The binder covered a mixed surface on a DUF488 domain-containing protein from Halobacteria. Aromatic side chains from the target's helices and loops offered places to pack, while charged groups and backbone atoms offered polar partners. All structures and binding outcomes described here were computed, not measured.

Target sequence: MADGTLADTYVAALQHDLADLPPEATLVGVVRKPAPWFSAAVDENVPELGPPADLLEAVRTAEDDLKMQGLCEEGAHNAAWDRVDFGERYRSHLEGSADAQAALEELTDRLADGESLALVCYENTEKKRCHRTILRGRLEESSSR

Starting design, a 68-residue minibinder: NNEDEFTIEEEYELMVKQAKQIYDYTVDKLRKEPLSEEERRRLFEELIRKLIAAIRRFLEWLREYLRR

In the binder's opening loop, Phe6 lay against target Lys33, Pro34 and Ala35. Its first helix supplied most of the interface, including Leu14 against target Trp37 and Tyr122, and its second helix reached target His16 and Trp37. Each variant was made by substituting binder residues in the current lead, the best design up to that point.

## Variant 1: positions 6, 17 and 20

Changing phenylalanine 6 to arginine, lysine 17 to arginine and lysine 20 to tyrosine lowered predicted affinity. The lysines had formed salt bridges with target Glu123 and Glu74, respectively. Tyrosine cannot replace that charge, and arginine lacks Phe6's ring, but without a reliable model of the complex the cause remained uncertain.

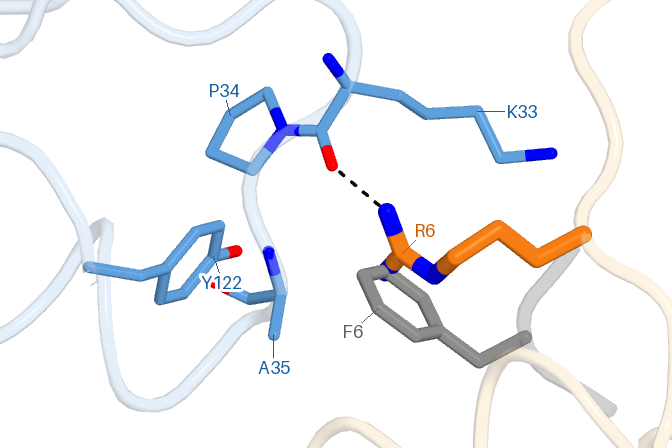
Phenylalanine 6 (gray) to arginine (orange), with target Lys33, Pro34, Ala35 and Tyr122 in blue. Dashes in these pictures mark polar contacts in a single prediction; the text goes by what most predictions agree on, which may be fewer bonds.

## Variant 2: position 10

Glutamate 10 to glutamine was inferior by the score. The glutamate had paired with target Lys33 and Arg60. The variant could not be placed confidently, but glutamine is similar in size and neutral, suggesting that the charge mattered.

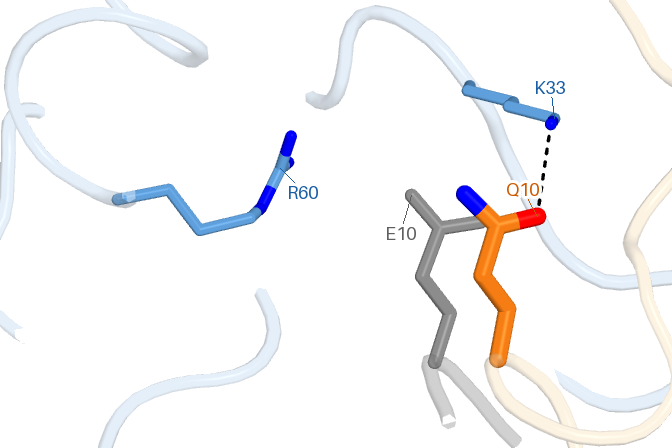
Glutamate 10 to glutamine, beside target Lys33 and Arg60.

## Variant 3: position 22

With isoleucine 22 to leucine, predicted affinity was higher, and this variant became the current lead. Both side chains rested against target His16 from the first helix. Leucine branches farther from the backbone and generally suits helices better, which may have helped; the contacts alone did not explain the gain.

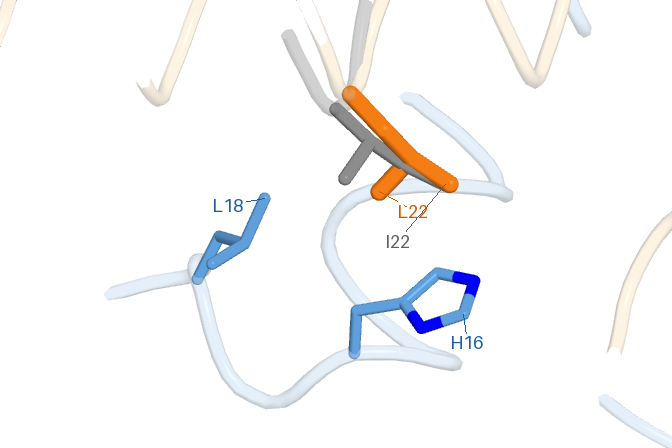
Isoleucine 22 to leucine, near target His16 and Leu18.

## Variant 4: positions 2, 5 and 20

Asparagine 2 to proline, glutamate 5 to aspartate and lysine 20 to glutamate together gave lower predicted affinity. In the lead, Asn2 had no lasting contact, Glu5 bonded through its backbone to target Lys33, and Lys20 paired with target Glu74. Reversing that lysine's charge was a plausible cause, though no dependable pose emerged.

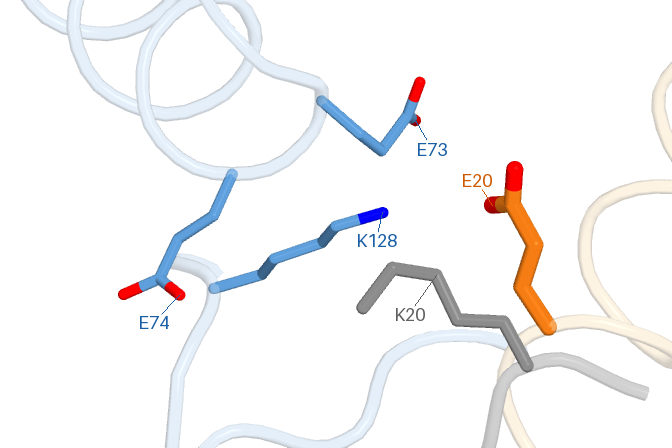
Lysine 20 to glutamate, with target Glu73, Glu74 and Lys128.

## Variant 5: position 24

Predicted affinity was much lower for aspartate 24 to leucine. The aspartate had sat near target Glu74, so removing a repulsion might have seemed helpful. Instead, the binder's placement became uncertain, a result the old contacts did not explain.

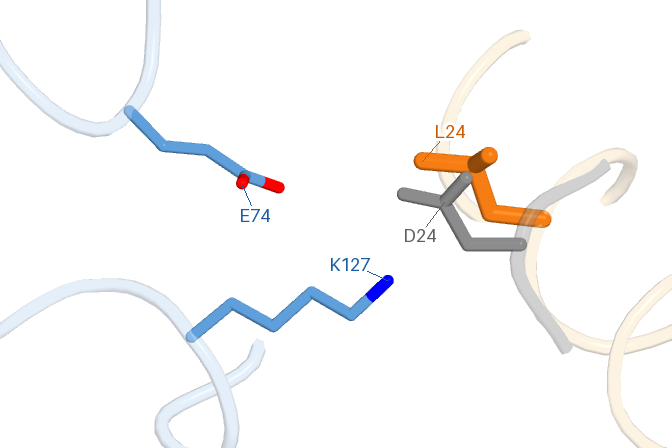
Aspartate 24 to leucine, near target Glu74 and Lys127.

## Variant 6: positions 11, 24 and 57

A variant combining glutamate 11 to alanine, aspartate 24 to glutamate and arginine 57 to aspartate was inferior by the score. Binder position 11 lost its hydrogen bond to target Trp37, and position 57 lost one to target Gln15 while still touching Trp37. These losses may have outweighed any relief from position 24 no longer sitting near target Glu74.

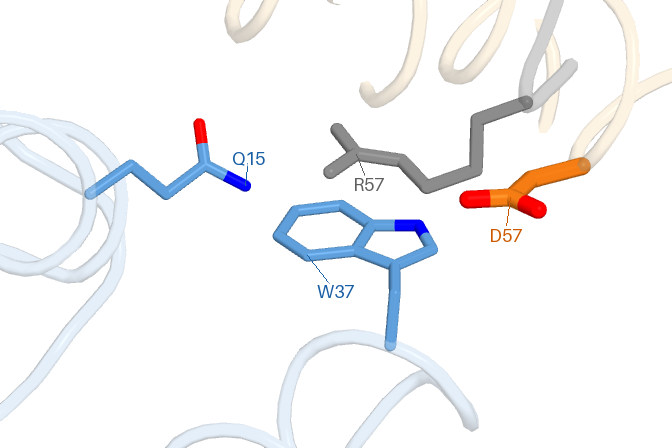
Arginine 57 to aspartate, beside target Gln15 and Trp37.

## Variant 7: positions 5 and 50

Glutamate 5 to aspartate with lysine 50 to histidine left predicted affinity about the same, and the lead stayed. Binder Asp5 kept the backbone hydrogen bond to target Lys33. Binder His50 still lay against target His16, exchanging a hydrogen bond to its backbone for one to its side chain.

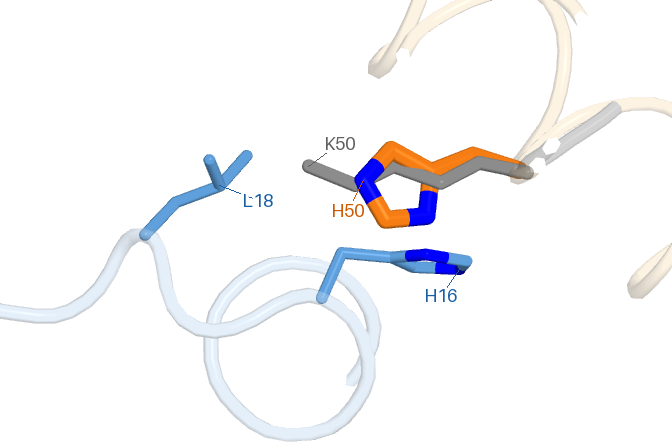
Lysine 50 to histidine, with target His16 and Leu18.

## Variant 8: positions 6 and 21

Pairing phenylalanine 6 to isoleucine with glutamine 21 to leucine proved far inferior by the score. Binder Gln21 had touched target Tyr10 and Asn124 and hydrogen-bonded to the backbone of target Tyr122. Leucine's side chain cannot make that bond, and isoleucine removed the loop's aromatic ring. With no trustworthy pose, either remained a possible cause.

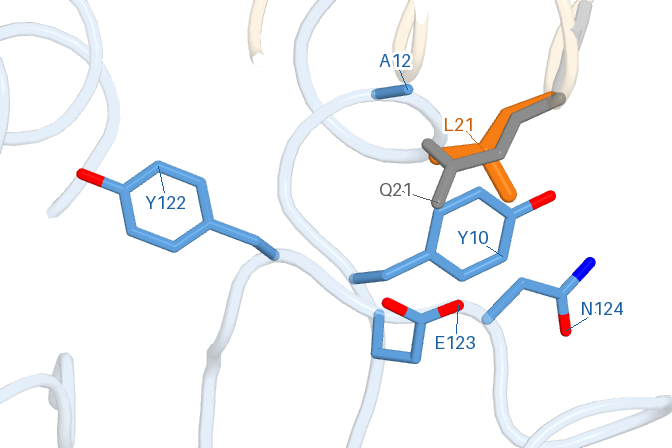
Glutamine 21 to leucine, overlaid on the earlier pose near target Tyr10, Tyr122 and Asn124.

## Variant 9: positions 20 and 21

Lysine 20 to tyrosine plus glutamine 21 to tyrosine sharply lowered predicted affinity. Two bulky rings replaced the binder's polar links to target Glu74 and the Tyr122 backbone. Lost bonds or crowding could have been responsible, but the new contacts could not be established.

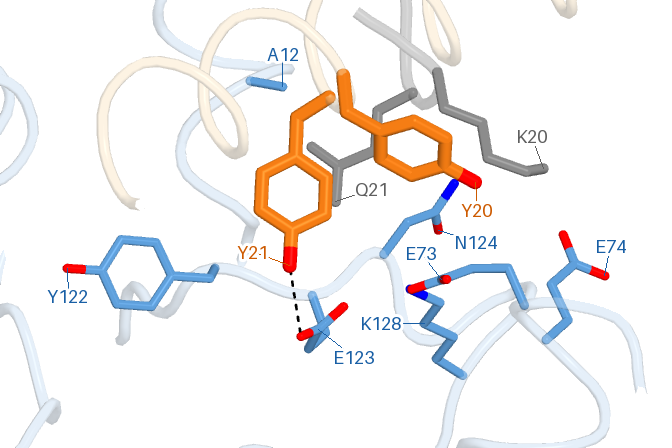
Lysine 20 and glutamine 21, each to tyrosine, with target Glu74, Tyr122 and Asn124.

## Variant 10: position 6

On its own, phenylalanine 6 to glutamate gave much lower predicted affinity. No convincing complex emerged, although an acid might have been expected to attract target Lys33. This suggested that the target's Lys33 to Ala35 stretch served Phe6 as a nonpolar packing surface.

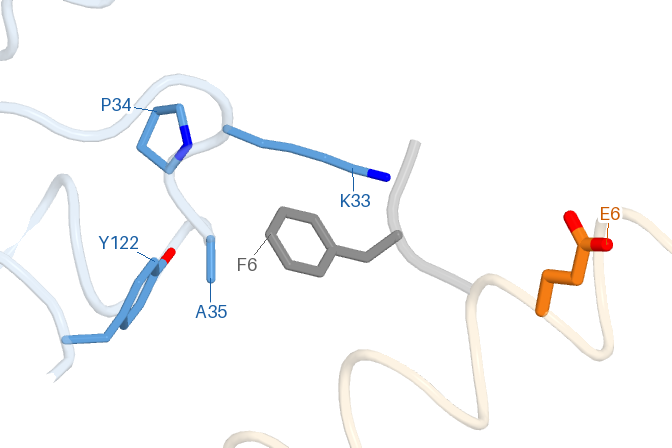
Phenylalanine 6 to glutamate, overlaid on the earlier pose beside target Lys33, Pro34 and Ala35.

## Variant 11: positions 6 and 57

The variant carrying phenylalanine 6 to serine and arginine 57 to tyrosine was far inferior by the score. Its pose was unresolved. Serine was probably too small to cover the surface around target Pro34, though losing the arginine's contacts with target Gln15 and Trp37 could also have contributed.

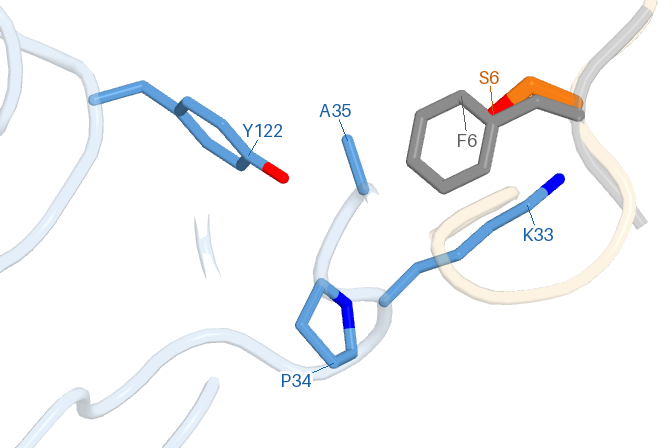
Phenylalanine 6 to serine, superimposed on the earlier pose with target Lys33, Pro34 and Ala35.

## Variant 12: positions 17, 18 and 25

After lysine 17 to phenylalanine, glutamine 18 to threonine and tyrosine 25 to isoleucine, predicted affinity was far lower. The originals had provided, respectively, a salt bridge to target Glu123, a hydrogen bond to target Gln15 and packing against target Leu18. With so much of the first helix altered and no reliable pose, the effects could not be separated.

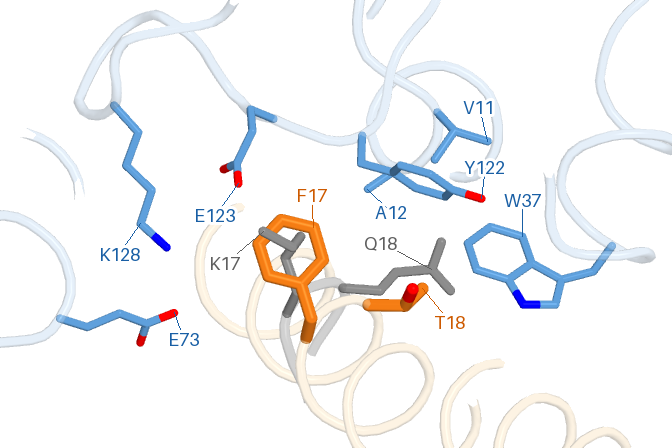
Lysine 17 to phenylalanine and glutamine 18 to threonine, near target Ala12, Trp37, Tyr122 and Glu123.

## Variant 13: positions 5 and 50

Glutamate 5 to aspartate with lysine 50 to arginine was superior by the score, and both substitutions entered the current lead. Binder Asp5 retained the bond to target Lys33, while Arg50, like lysine, lay against target His16 and bonded to its backbone. Variant 7 differed only in having histidine here, so arginine was the favored of the two, perhaps for its reach and flat, hydrogen-bonding tip.

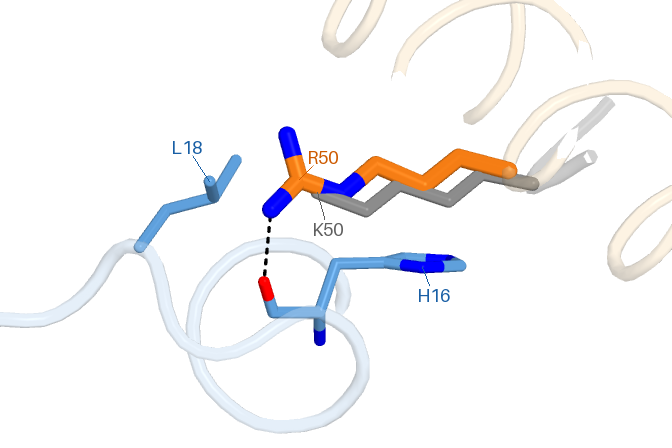
Lysine 50 to arginine, beside target His16 and Leu18.

## Variant 14: positions 6, 14 and 24

Together, phenylalanine 6 to tyrosine, leucine 14 to tyrosine and aspartate 24 to glycine made predicted affinity much lower. The complex could not be modelled with confidence. The tyrosines may have crowded the existing packing around target Pro34, Trp37 and Tyr122, while glycine may have loosened the binder's helix.

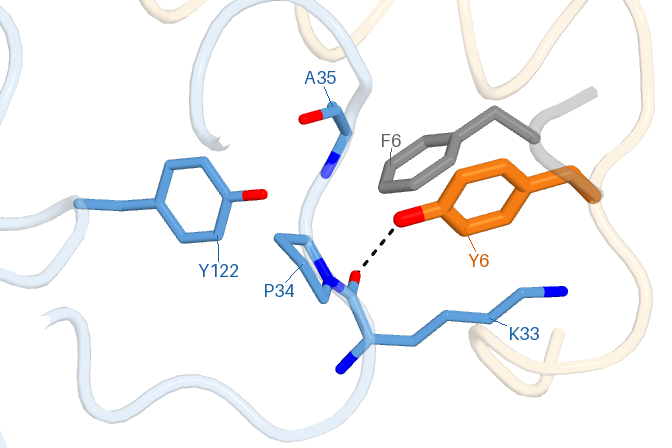
Phenylalanine 6 to tyrosine, with target Lys33, Pro34, Ala35 and Tyr122.

## Variant 15: positions 17 and 50

Lysine 17 to methionine combined with arginine 50 to lysine was far inferior by the score. Binder Met17 touched target Tyr122 and Glu123 but gave up the salt bridge to the latter. Binder Lys50 stayed against target His16 without the backbone hydrogen bond. Both polar losses plausibly contributed.

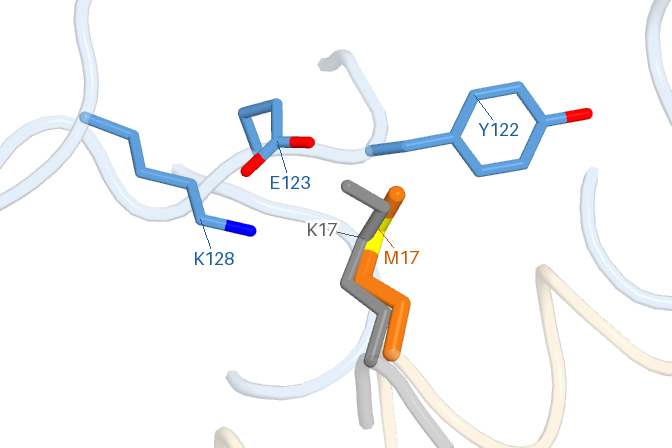
Lysine 17 to methionine, near target Tyr122, Glu123 and Lys128.

## Variant 16: positions 18 and 22

Changing glutamine 18 to methionine and leucine 22 to valine left predicted affinity much lower. Binder Met18 added packing against target Val11 but lost the hydrogen bond to target Gln15. Binder Val22 still reached target His16, with a smaller side chain less suited to a helix. The added packing apparently did not compensate.

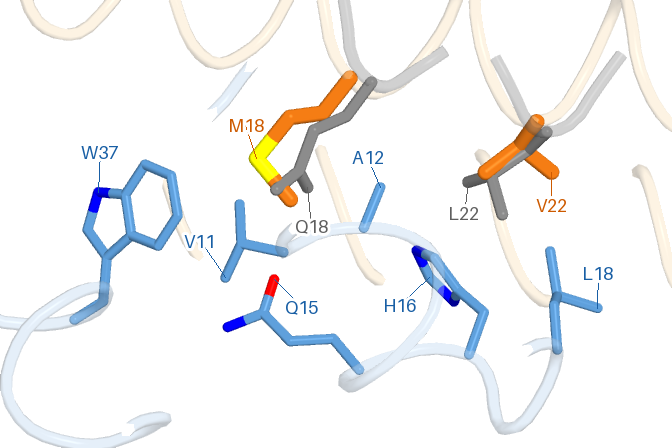
Glutamine 18 to methionine and leucine 22 to valine, with target Val11, Gln15, His16 and Trp37.

## Variant 17: position 17

By itself, lysine 17 to leucine was inferior by the score. Leucine settled against target Tyr122 and Glu123 and removed a positive charge near target Lys128. The lost salt bridge to Glu123 seemed to cost more than those changes returned.

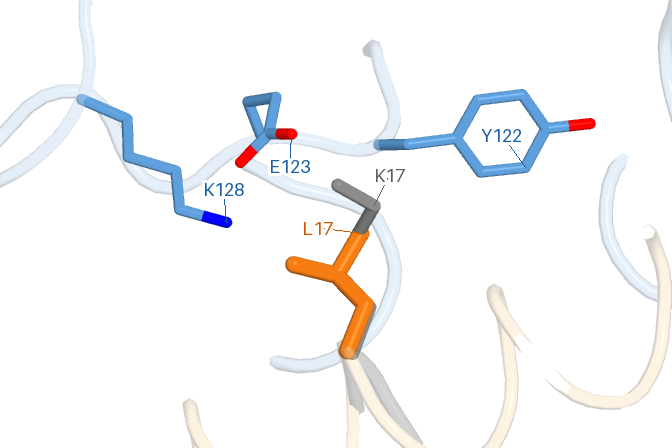
Lysine 17 to leucine, beside target Tyr122, Glu123 and Lys128.

## Variant 18: position 3

For glutamate 3 to isoleucine, predicted affinity was essentially unchanged, and the substitution was not kept. The glutamate had only grazed target Lys33, and isoleucine found no consistent partner, as might be expected at a peripheral loop position.

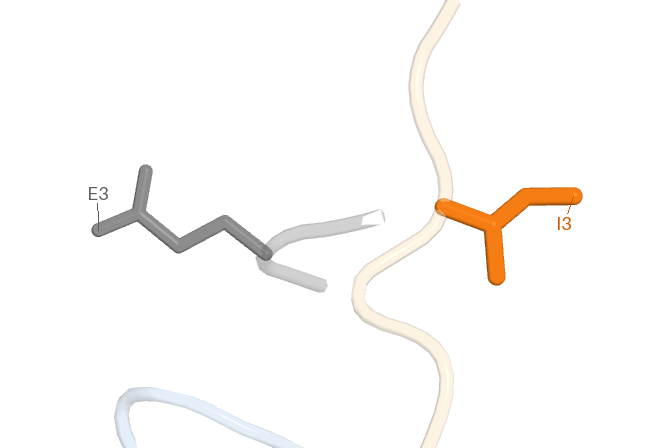
Glutamate 3 to isoleucine, with the old binder overlaid on the new pose and no target residue close enough to draw.

## Variant 19: positions 11, 17 and 57

Glutamate 11 to methionine, lysine 17 to leucine and arginine 57 to glutamine gave much higher predicted affinity, and all three were kept. Binder Met11 replaced a hydrogen bond to target Trp37 with packing against that ring and target Ala35. Binder Leu17 lay against target Tyr122 and Glu123, and Gln57 preserved the contacts with target Gln15 and Trp37. The binder's unchanged Trp61 now reached target Pro36.

Because Leu17 alone had been unfavorable, the gain presumably depended on one or both of its companions, perhaps through a broader nonpolar patch around target Trp37.

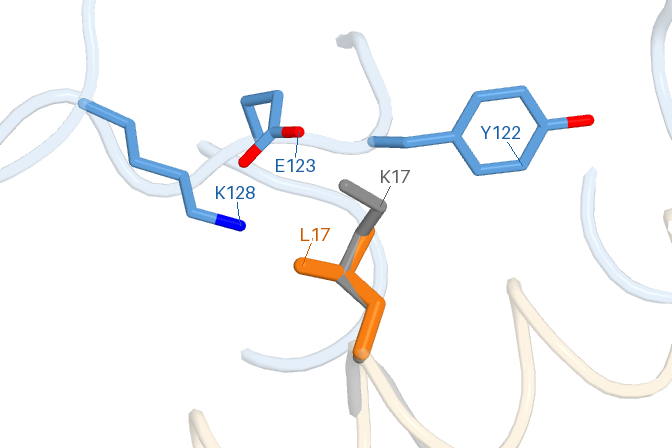
Lysine 17 to leucine, with target Tyr122, Glu123 and Lys128.

## The resulting design

Variant 19 was the best overall, far superior to the start by the score. It carried Asp5, Met11, Leu17, Leu22, Arg50 and Gln57, and its interface was predicted with confidence.

Final sequence: NNEDDFTIEEMYELMVLQAKQLYDYTVDKLRKEPLSEEERRRLFEELIRRLIAAIRQFLEWLREYLRR

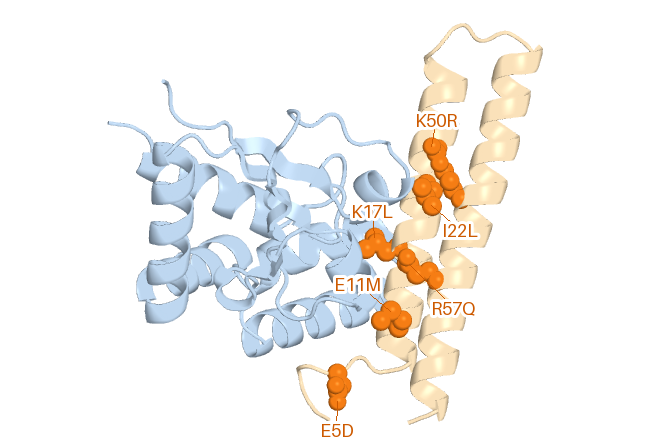
The whole final complex, with the target pale blue, the binder pale orange and side chains that differ from the start as orange spheres.

The predictions favored nonpolar coverage of the target from Lys33 to Trp37 and across Tyr122, supplied by binder Phe6, Met11, Leu14 and Trp61. Against target His16, they favored leucine at binder position 22 and arginine at 50. Binder position 17 depended on context: lysine was preferred to leucine in isolation, yet leucine belonged to the best combination.

The favored designs also kept specific polar partners: an acid at binder position 10 for target Lys33, lysine at 20 for target Glu74, glutamine at 21 for the target's Tyr122 backbone, and hydrogen-bonding side chains at 18 and 57 for target Gln15. Apart from position 10, that evidence came from combined substitutions and was less direct.

The predictions argued against replacing binder Phe6, neutralizing Glu10, or exchanging Gln18 and Gln21 for hydrophobic bulk. They also favored leaving binder Asp24 in place: despite the like charge nearby, every variant that altered it had lower predicted affinity.